# Swaps in a helical minibinder against a plasmid stabilization protein

The target was a bacterial plasmid stabilization system protein.

Target sequence: MAKKPAVKFTANFERNLEDIELFLTEEEAPQAFDGLLDELLETVTPNLERFPEMGRPFLARQPRSVETINALATLSAKLSALTQDMDALREYVLKDYLLLYALTGGTIYLLAIRHQRQLSFDFEGHWGR

Starting binder: MRDYRRAGREFLERVRRSVREQREALRRGDPEMALFHRLARFFAEYDPIIRGVLAYGLDRFFQ

Structure prediction before any mutation:
């Protein structure tokens, strides 16, 4: 590819990686974290550099509950105050992780990453309280 | 040290360098970095809601 977007990372993404490492250590699977980092370096980043629009638009979800509808409306309202391009926010699905990124101005920003089991536990705590 | 540990350390340093460069650009008043600083704060502030939306909509976990 003669020209490819720059890939950058936010402080939130860095914090999310630290949280994943702690989660995996508590699950007695610290080697899985090195595997994630290898996948991010060797597969995810090159794929996004070649196909920056491959992720699914995050806000195009089809909510199934009132709680999710309200949450998406809140996020949409806040994001529209921050950026003009709401379709720039996309999700990249890995086997065990979900990654959020934005493509804007020819730059890819990795914004968040969560372990899917970690998300399942958070869902029960967040929505059941 | 094994190969996957070296690659992982390399990637983490790339992430840390990117964050440092963004903070420096923000101090210089770069408008693009001001936007991404606000986005980073948004994702940190609304993280519980974002996680709920992501978890609730994951077909893999609810099929």
């Amino acid at each position: 590819m003669a020209k490819k977007p720059a890939v950058k990372f936010t402080a939130n993404f860095e914090r999310n990686l630290e949280d994943i490492e702690l989660f995996l250590t508590e699950e007695e699977a610290p080697q899985a974290f090195d595997g994630l980092l290898d996948e991010l370096l060797e597969t995810v980043t090159p794929n996004l550099e070649r196909f920056p629009e491959m992720g699914r638009p995050f806000l195009a979800r089809q909510p199934r509950s009132v709680e999710t509808i309200n949450a998406l409306a809140t996020l949409s309202a806040k994001l529209s105050a921050l950026t003009q391009d709401m379709d720039a926010l996309r999700e990249y699905v890995l086997k065990d992780y979900l990654l959020l990124y934005a493509l804007t101005g020819g730059t890819i920003y990795l914004l968040a990453i969560r372990h899917q089991r970690q998300l399942s536990f958070d869902f029960e705590g967040h929505w059941g309280r | 040290m094994r190969d996957y540990r070296r690659a992982g350390r390399e990637f983490l340093e790339r992430v840390r360098r990117s964050v440092r460069e963004q903070r420096e650009a923000l101090r210089r008043g770069d408008p693009e970095m001001a936007l991404f600083h606000r986005l980073a704060r948004f994702f940190a502030e609304y993280d519980p809601i974002i996680r709920g939306v992501l978890a609730y909509g994951l077909d893999r976990f609810f099929q």

Every structure and outcome here reflects a computed view of the interface, and none was measured in a lab.

## Helix 2 along the target's strands

Trial 1 made the swap F36I, and predicted affinity was much higher. Both side chains lay against target Y109, so the compact, branched isoleucine may simply have fitted that strand better than the ring. Far from the swap, binder R2 gained a salt bridge to target D34, and binder Y4 a hydrogen bond to target E21. The local contacts did not explain the size of the gain. This design became the reference.

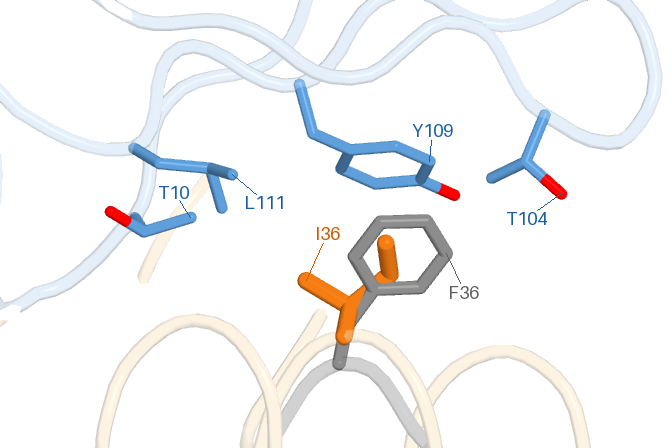
F36I beside target T10, T104, Y109 and L111, with the old side chain gray, the new one orange and target residues blue. In every panel, a dashed line is a polar contact in that particular model; a bond that most other predictions lack is treated as absent in the text.

Trial 2, I36R/I50A, brought a large predicted loss, and the reference stayed. The arginine kept target Y109, reached K8 and T10, and hydrogen-bonded to the F9 backbone. Alanine at 50, however, gave up the isoleucine's hold on target F58 and L75. Lost hydrophobic packing was a plausible cause, though the new charge at 36 could also have contributed.

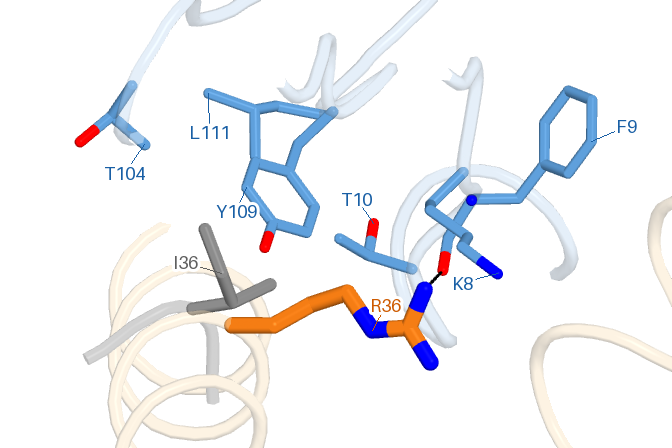
I36R with target K8, F9, T10 and Y109.

With A7L/S18N/L39F/A44T in trial 3, computed binding went down sharply, and none of the swaps was kept. Position 7 moved from target D38 to L41, while N18 preserved the serine's hydrogen bond to the target F9 backbone. The ring at 39 stayed on target L82 but exchanged L111 for L79 and T83. Position 44 only grazed target N12 and R15, before and after. No single swap could be blamed.

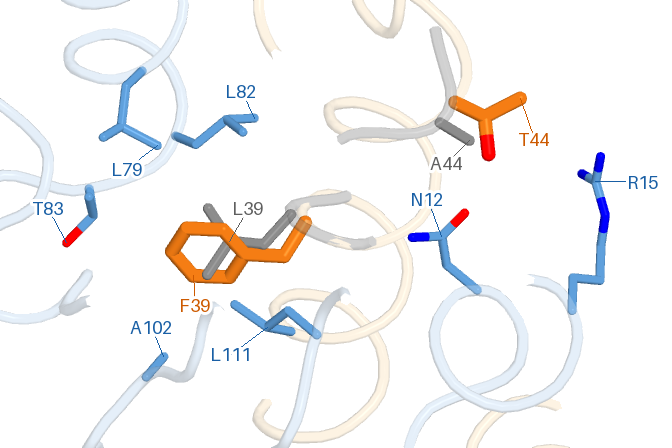
L39F and A44T among target N12, R15, L79, L82, T83 and L111.

## The N-terminal loop and helix 1

In trial 4, R2H/V15R, the modelled interface deteriorated greatly, leaving the reference in place. Binder R2 had formed salt bridges with target E21 and D34, whereas histidine found no lasting partner. Arginine at 15 stayed on target F9 and bonded to the V7 backbone, but lost the valine's contact with E14. The pair removed a charge from an acidic patch and put one beside an aromatic ring, and either might have been costly.

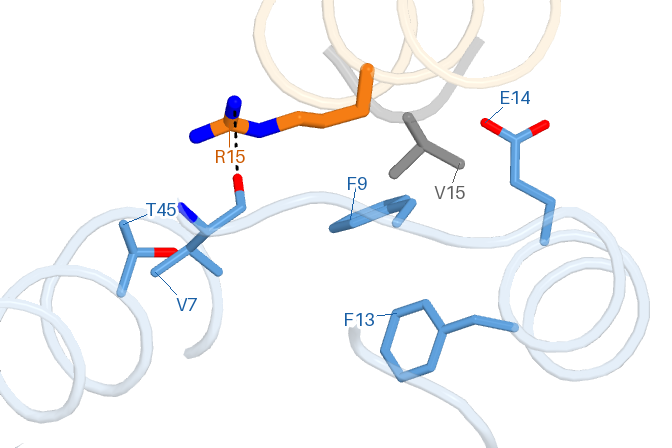
V15R near target V7, F9, F13 and E14.

## The far end of helix 2 and the interface edges

Trial 5 introduced R14Q/Y56Q, and predicted affinity was lower. Position 14 made only glancing contact in either form. Binder Y56 had rested against target Q62, P63 and T68 and hydrogen-bonded to the Q62 backbone; glutamine retained just T68. Thinner coverage of that target loop may have mattered, and the swaps were dropped.

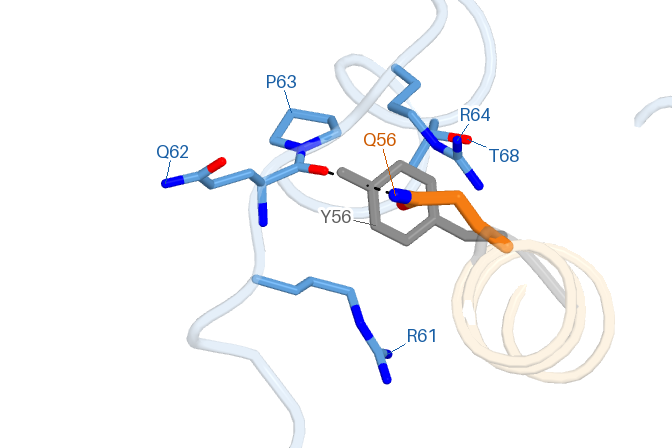
Y56Q beside target Q62, P63 and T68.

E21H/A55L, in trial 6, gave a predicted loss and was set aside. Histidine broke the salt bridge between binder E21 and target K8, and position 55 shifted from target L119 to L98. The lost charge pair offered a simple explanation, but the leucine was never tested alone.

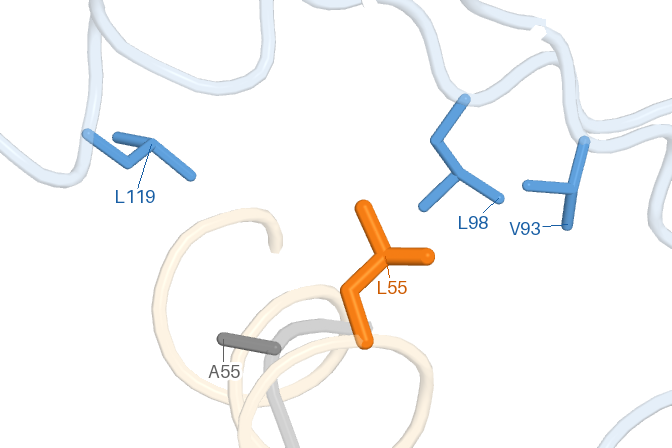
A55L with target V93, L98 and L119.

Trial 7 combined V15T/L39F/R51E/R60N, and computed binding fell far below the reference, which stood. Glutamate at 51 turned a like-charge encounter with target R114 into a salt bridge, but lost the arginine's packing against R114 and L119. T15 kept target F9 without E14, F39 spread over target T83, L89 and A102, and N60 lost a faint touch on target S120. An attractive charge pair was evidently not enough to carry this combination.

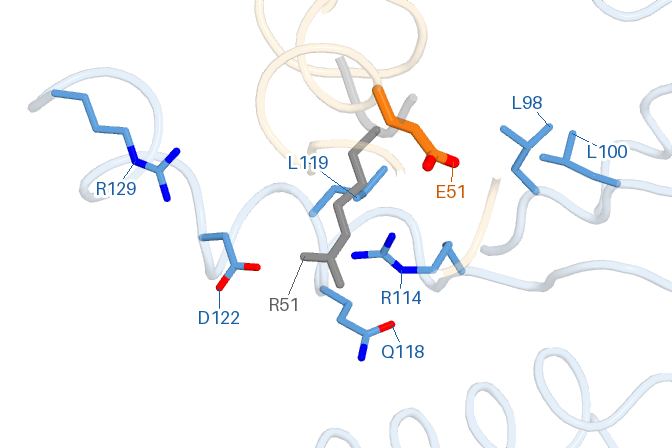
R51E among target L98, R114, L119 and D122.

After Y56L/R60H in trial 8, predicted affinity was essentially unchanged, and so the reference remained. Leucine lost the tyrosine's bond to the target Q62 backbone and lay against E67 and T68, while H60 made no stable contact. That hydrogen bond therefore looked dispensable, at least with a hydrophobic replacement. So did the salt bridge from binder R2 to target D34, which also disappeared.

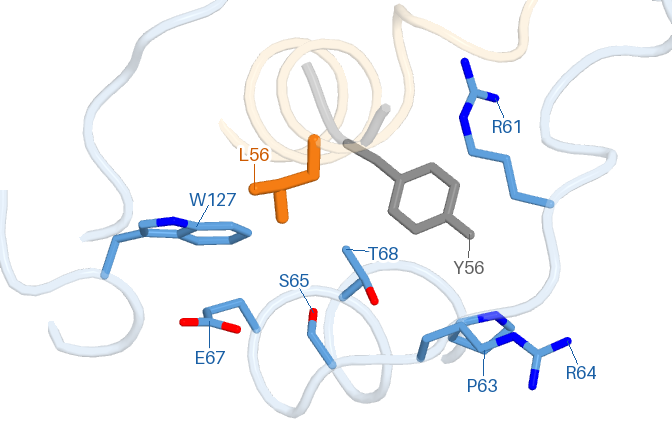
Y56L near target P63, E67 and T68.

Trial 9 tried R5F/R38Q/I49V/R51L, and the modelled interface deteriorated. F5 gave up the salt bridge to target D38, Q38 drew back from target L82, and the shorter V49 lost target L75 and only brushed A71. Leucine at 51 removed the like charge beside target R114 while still touching R114 and L119. Any benefit from that was apparently outweighed, and the set was not kept.

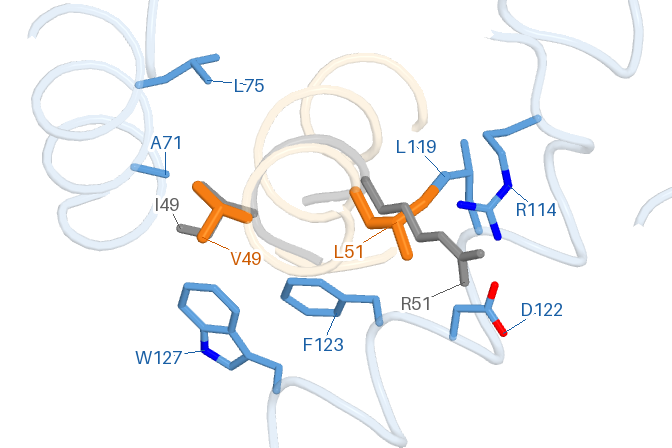
R51L and I49V with target A71, L75, R114 and L119.

Trial 10 tried R5T/P48R/R51F/A55F, and the modelled interface improved. Phenylalanine at 51 removed the like charge beside target R114 and extended across L98, L100, A112 and I113. At 55, where alanine had touched target L119, the ring met L98, R114, H115 and Q116. T5 replaced the salt bridge to target D38 with a hydrogen bond, and R48 made only marginal contact. Broad aromatic cover of the target's strands seemed the likeliest cause, though no swap was isolated. All four entered the new reference.

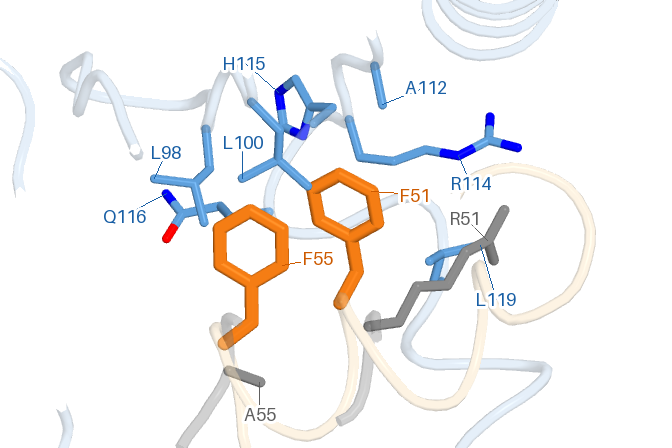
R51F and A55F against target L98, L100, A112, R114, H115 and Q116.

With L54Y/L58F in trial 11, computed binding went up, and this design became the reference. Tyrosine kept the leucine's contacts with target E91, L98 and L100, added F58, L59 and R61, and hydrogen-bonded to E91 and the L59 backbone. Binder position 58, previously against target R61 alone, now also covered L59, Q62, P63, T68 and L72. A ring with a polar tip plausibly suited the mixed surface around 54, but the two swaps' shares could not be separated.

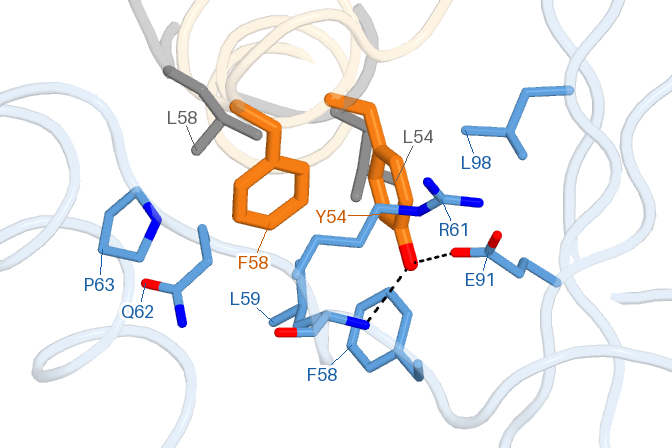
L54Y and L58F with target F58, L59, R61, Q62, P63 and E91.

## The contact faces of both helices

Trial 12, A40Q, left predicted affinity about level and was not adopted. Glutamine kept the alanine's contact with target T10 and added a hydrogen bond to the N12 backbone. An amide must shed water to make such a bond, which may have cancelled the benefit.

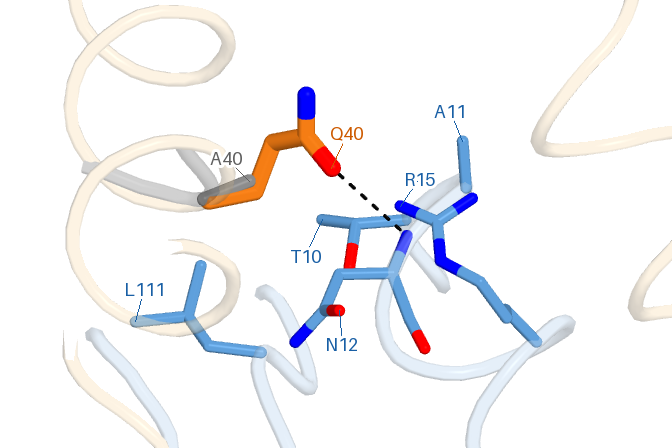
A40Q beside target T10, A11 and N12.

F11L/D47S/F51I/F58D produced a predicted loss in trial 13, so the reference held. L11 stayed on target F9, L37, L40 and L41 but no longer reached F13. S47 lost the salt bridge to target R114, and I51 withdrew from target L98, L100, A112 and I113. D58 bonded to the target R64 backbone but kept only T68 of the ring's former neighbours. Removing three rings and a charge pair probably spread the cost over several sites.

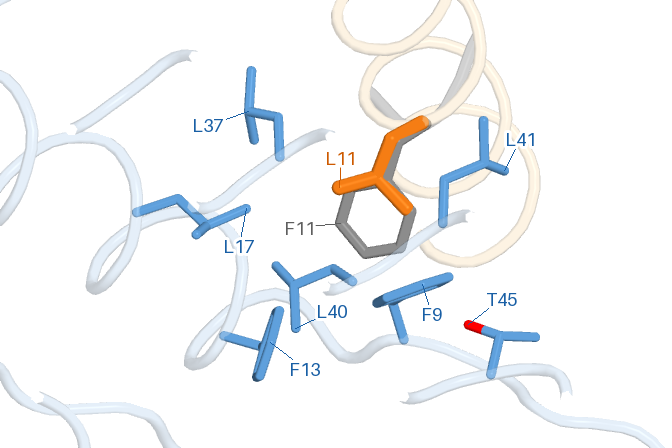
F11L among target F9, F13, L37, L40 and L41.

In trial 14, F43Y made no appreciable difference to computed binding, and phenylalanine was retained. Tyrosine still sat against target F58, L100, L111 and A112, though not L89. The site seemed to tolerate the hydroxyl without offering it a hydrogen bond.

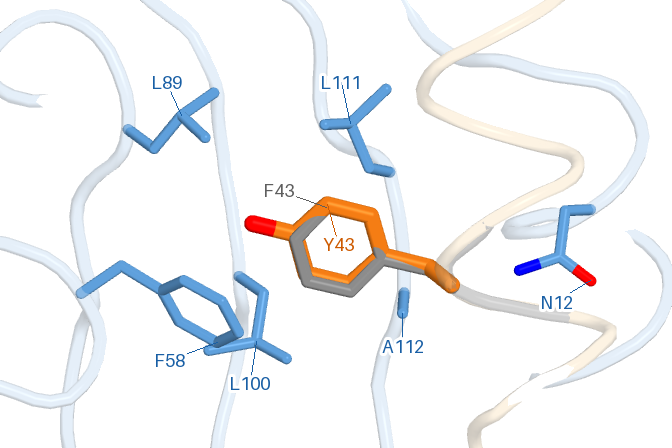
F43Y with target F58, L89, L100, L111 and A112.

Predicted affinity was lower for trial 15, F11L/F51Q/Y54P/F55K, which was discarded. L11 again lost target F13, Q51 merely skimmed target Q118, and neither P54 nor K55 held a steady contact. The binder also shifted on the target. Stripping the aromatic cluster from helix 2 was the likely reason, and proline may have distorted the helix as well.

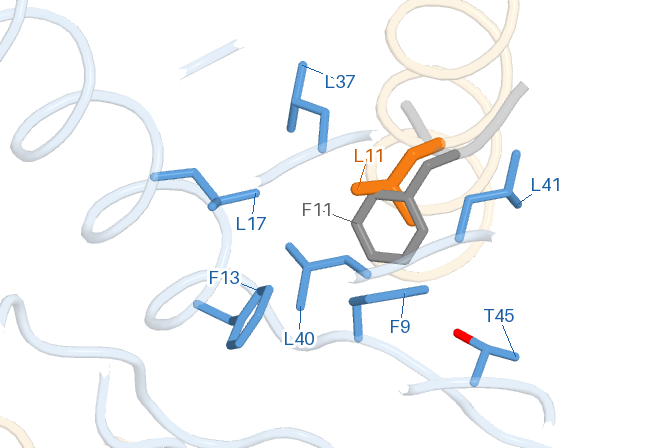
F11L near target F9, F13, L17 and L41.

Trial 16 made the single swap R14M, and computed binding went down; arginine stayed. It had formed a salt bridge with target E49, whereas methionine lay against A11, N12 and R15. Binder E10 now sat near the like charges of target E18 and D19, and binder Y4 left target E21 and F33. This suggested that R14 helped position helix 1 in this reference, although its contacts had been faint in an earlier one.

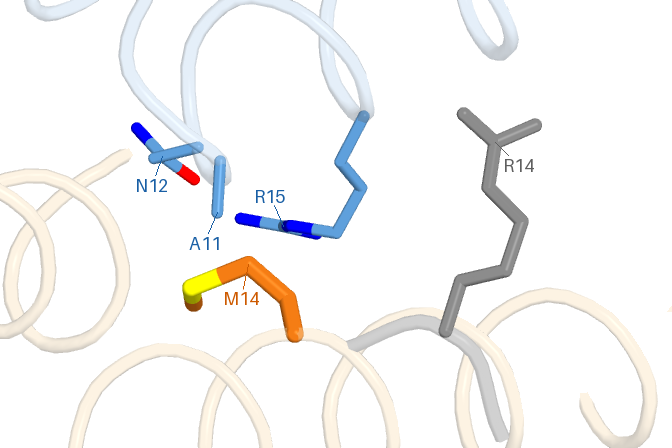
R14M with target A11, N12 and R15, the old binder laid onto the new pose.

## The whole interface

The best design was that of trial 11, carrying R5T/F36I/P48R/R51F/L54Y/A55F/L58F. Its predicted affinity was much higher than the start's, and its interface was modelled with confidence.

Final binder: MRDYTRAGREFLERVRRSVREQREALRRGDPEMALIHRLARFFAEYDRIIFGVYFYGFDRFFQ

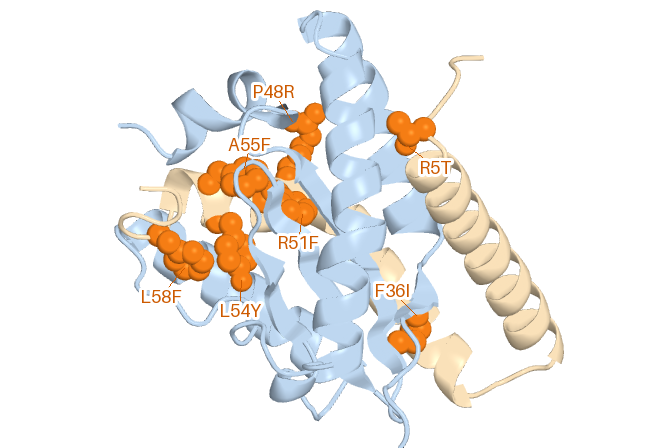
The final complex, with the target pale blue, the binder pale orange and side chains that differ from the start as orange spheres.

The predictions favored an aromatic cluster at the end of helix 2 and just beyond: binder F51 and F55 on the strands around target L98 and R114, Y54 bonding to target E91, and binder F58 along the target's L59 to P63 loop. That evidence came from grouped swaps. Single swaps supported isoleucine over phenylalanine at 36, against target Y109, and arginine over methionine at 14, opposite target E49.

Around these, the favored design kept hydrophobic side chains at binder 11 and 15 over target F9, at 42, 49 and 50 along target L75, and at 43, where either phenylalanine or tyrosine served. It also kept acidic residues at binder 21 and 47, facing target K8 and R114. Extra polar groups at 40 and 43 brought no predicted gain. The combinations to avoid, by these predictions, were those that shrank the hydrophobic anchors, replaced the aromatic cluster with polar residues or proline, or removed the charged side chains paired with the target at 14, 21 and 47.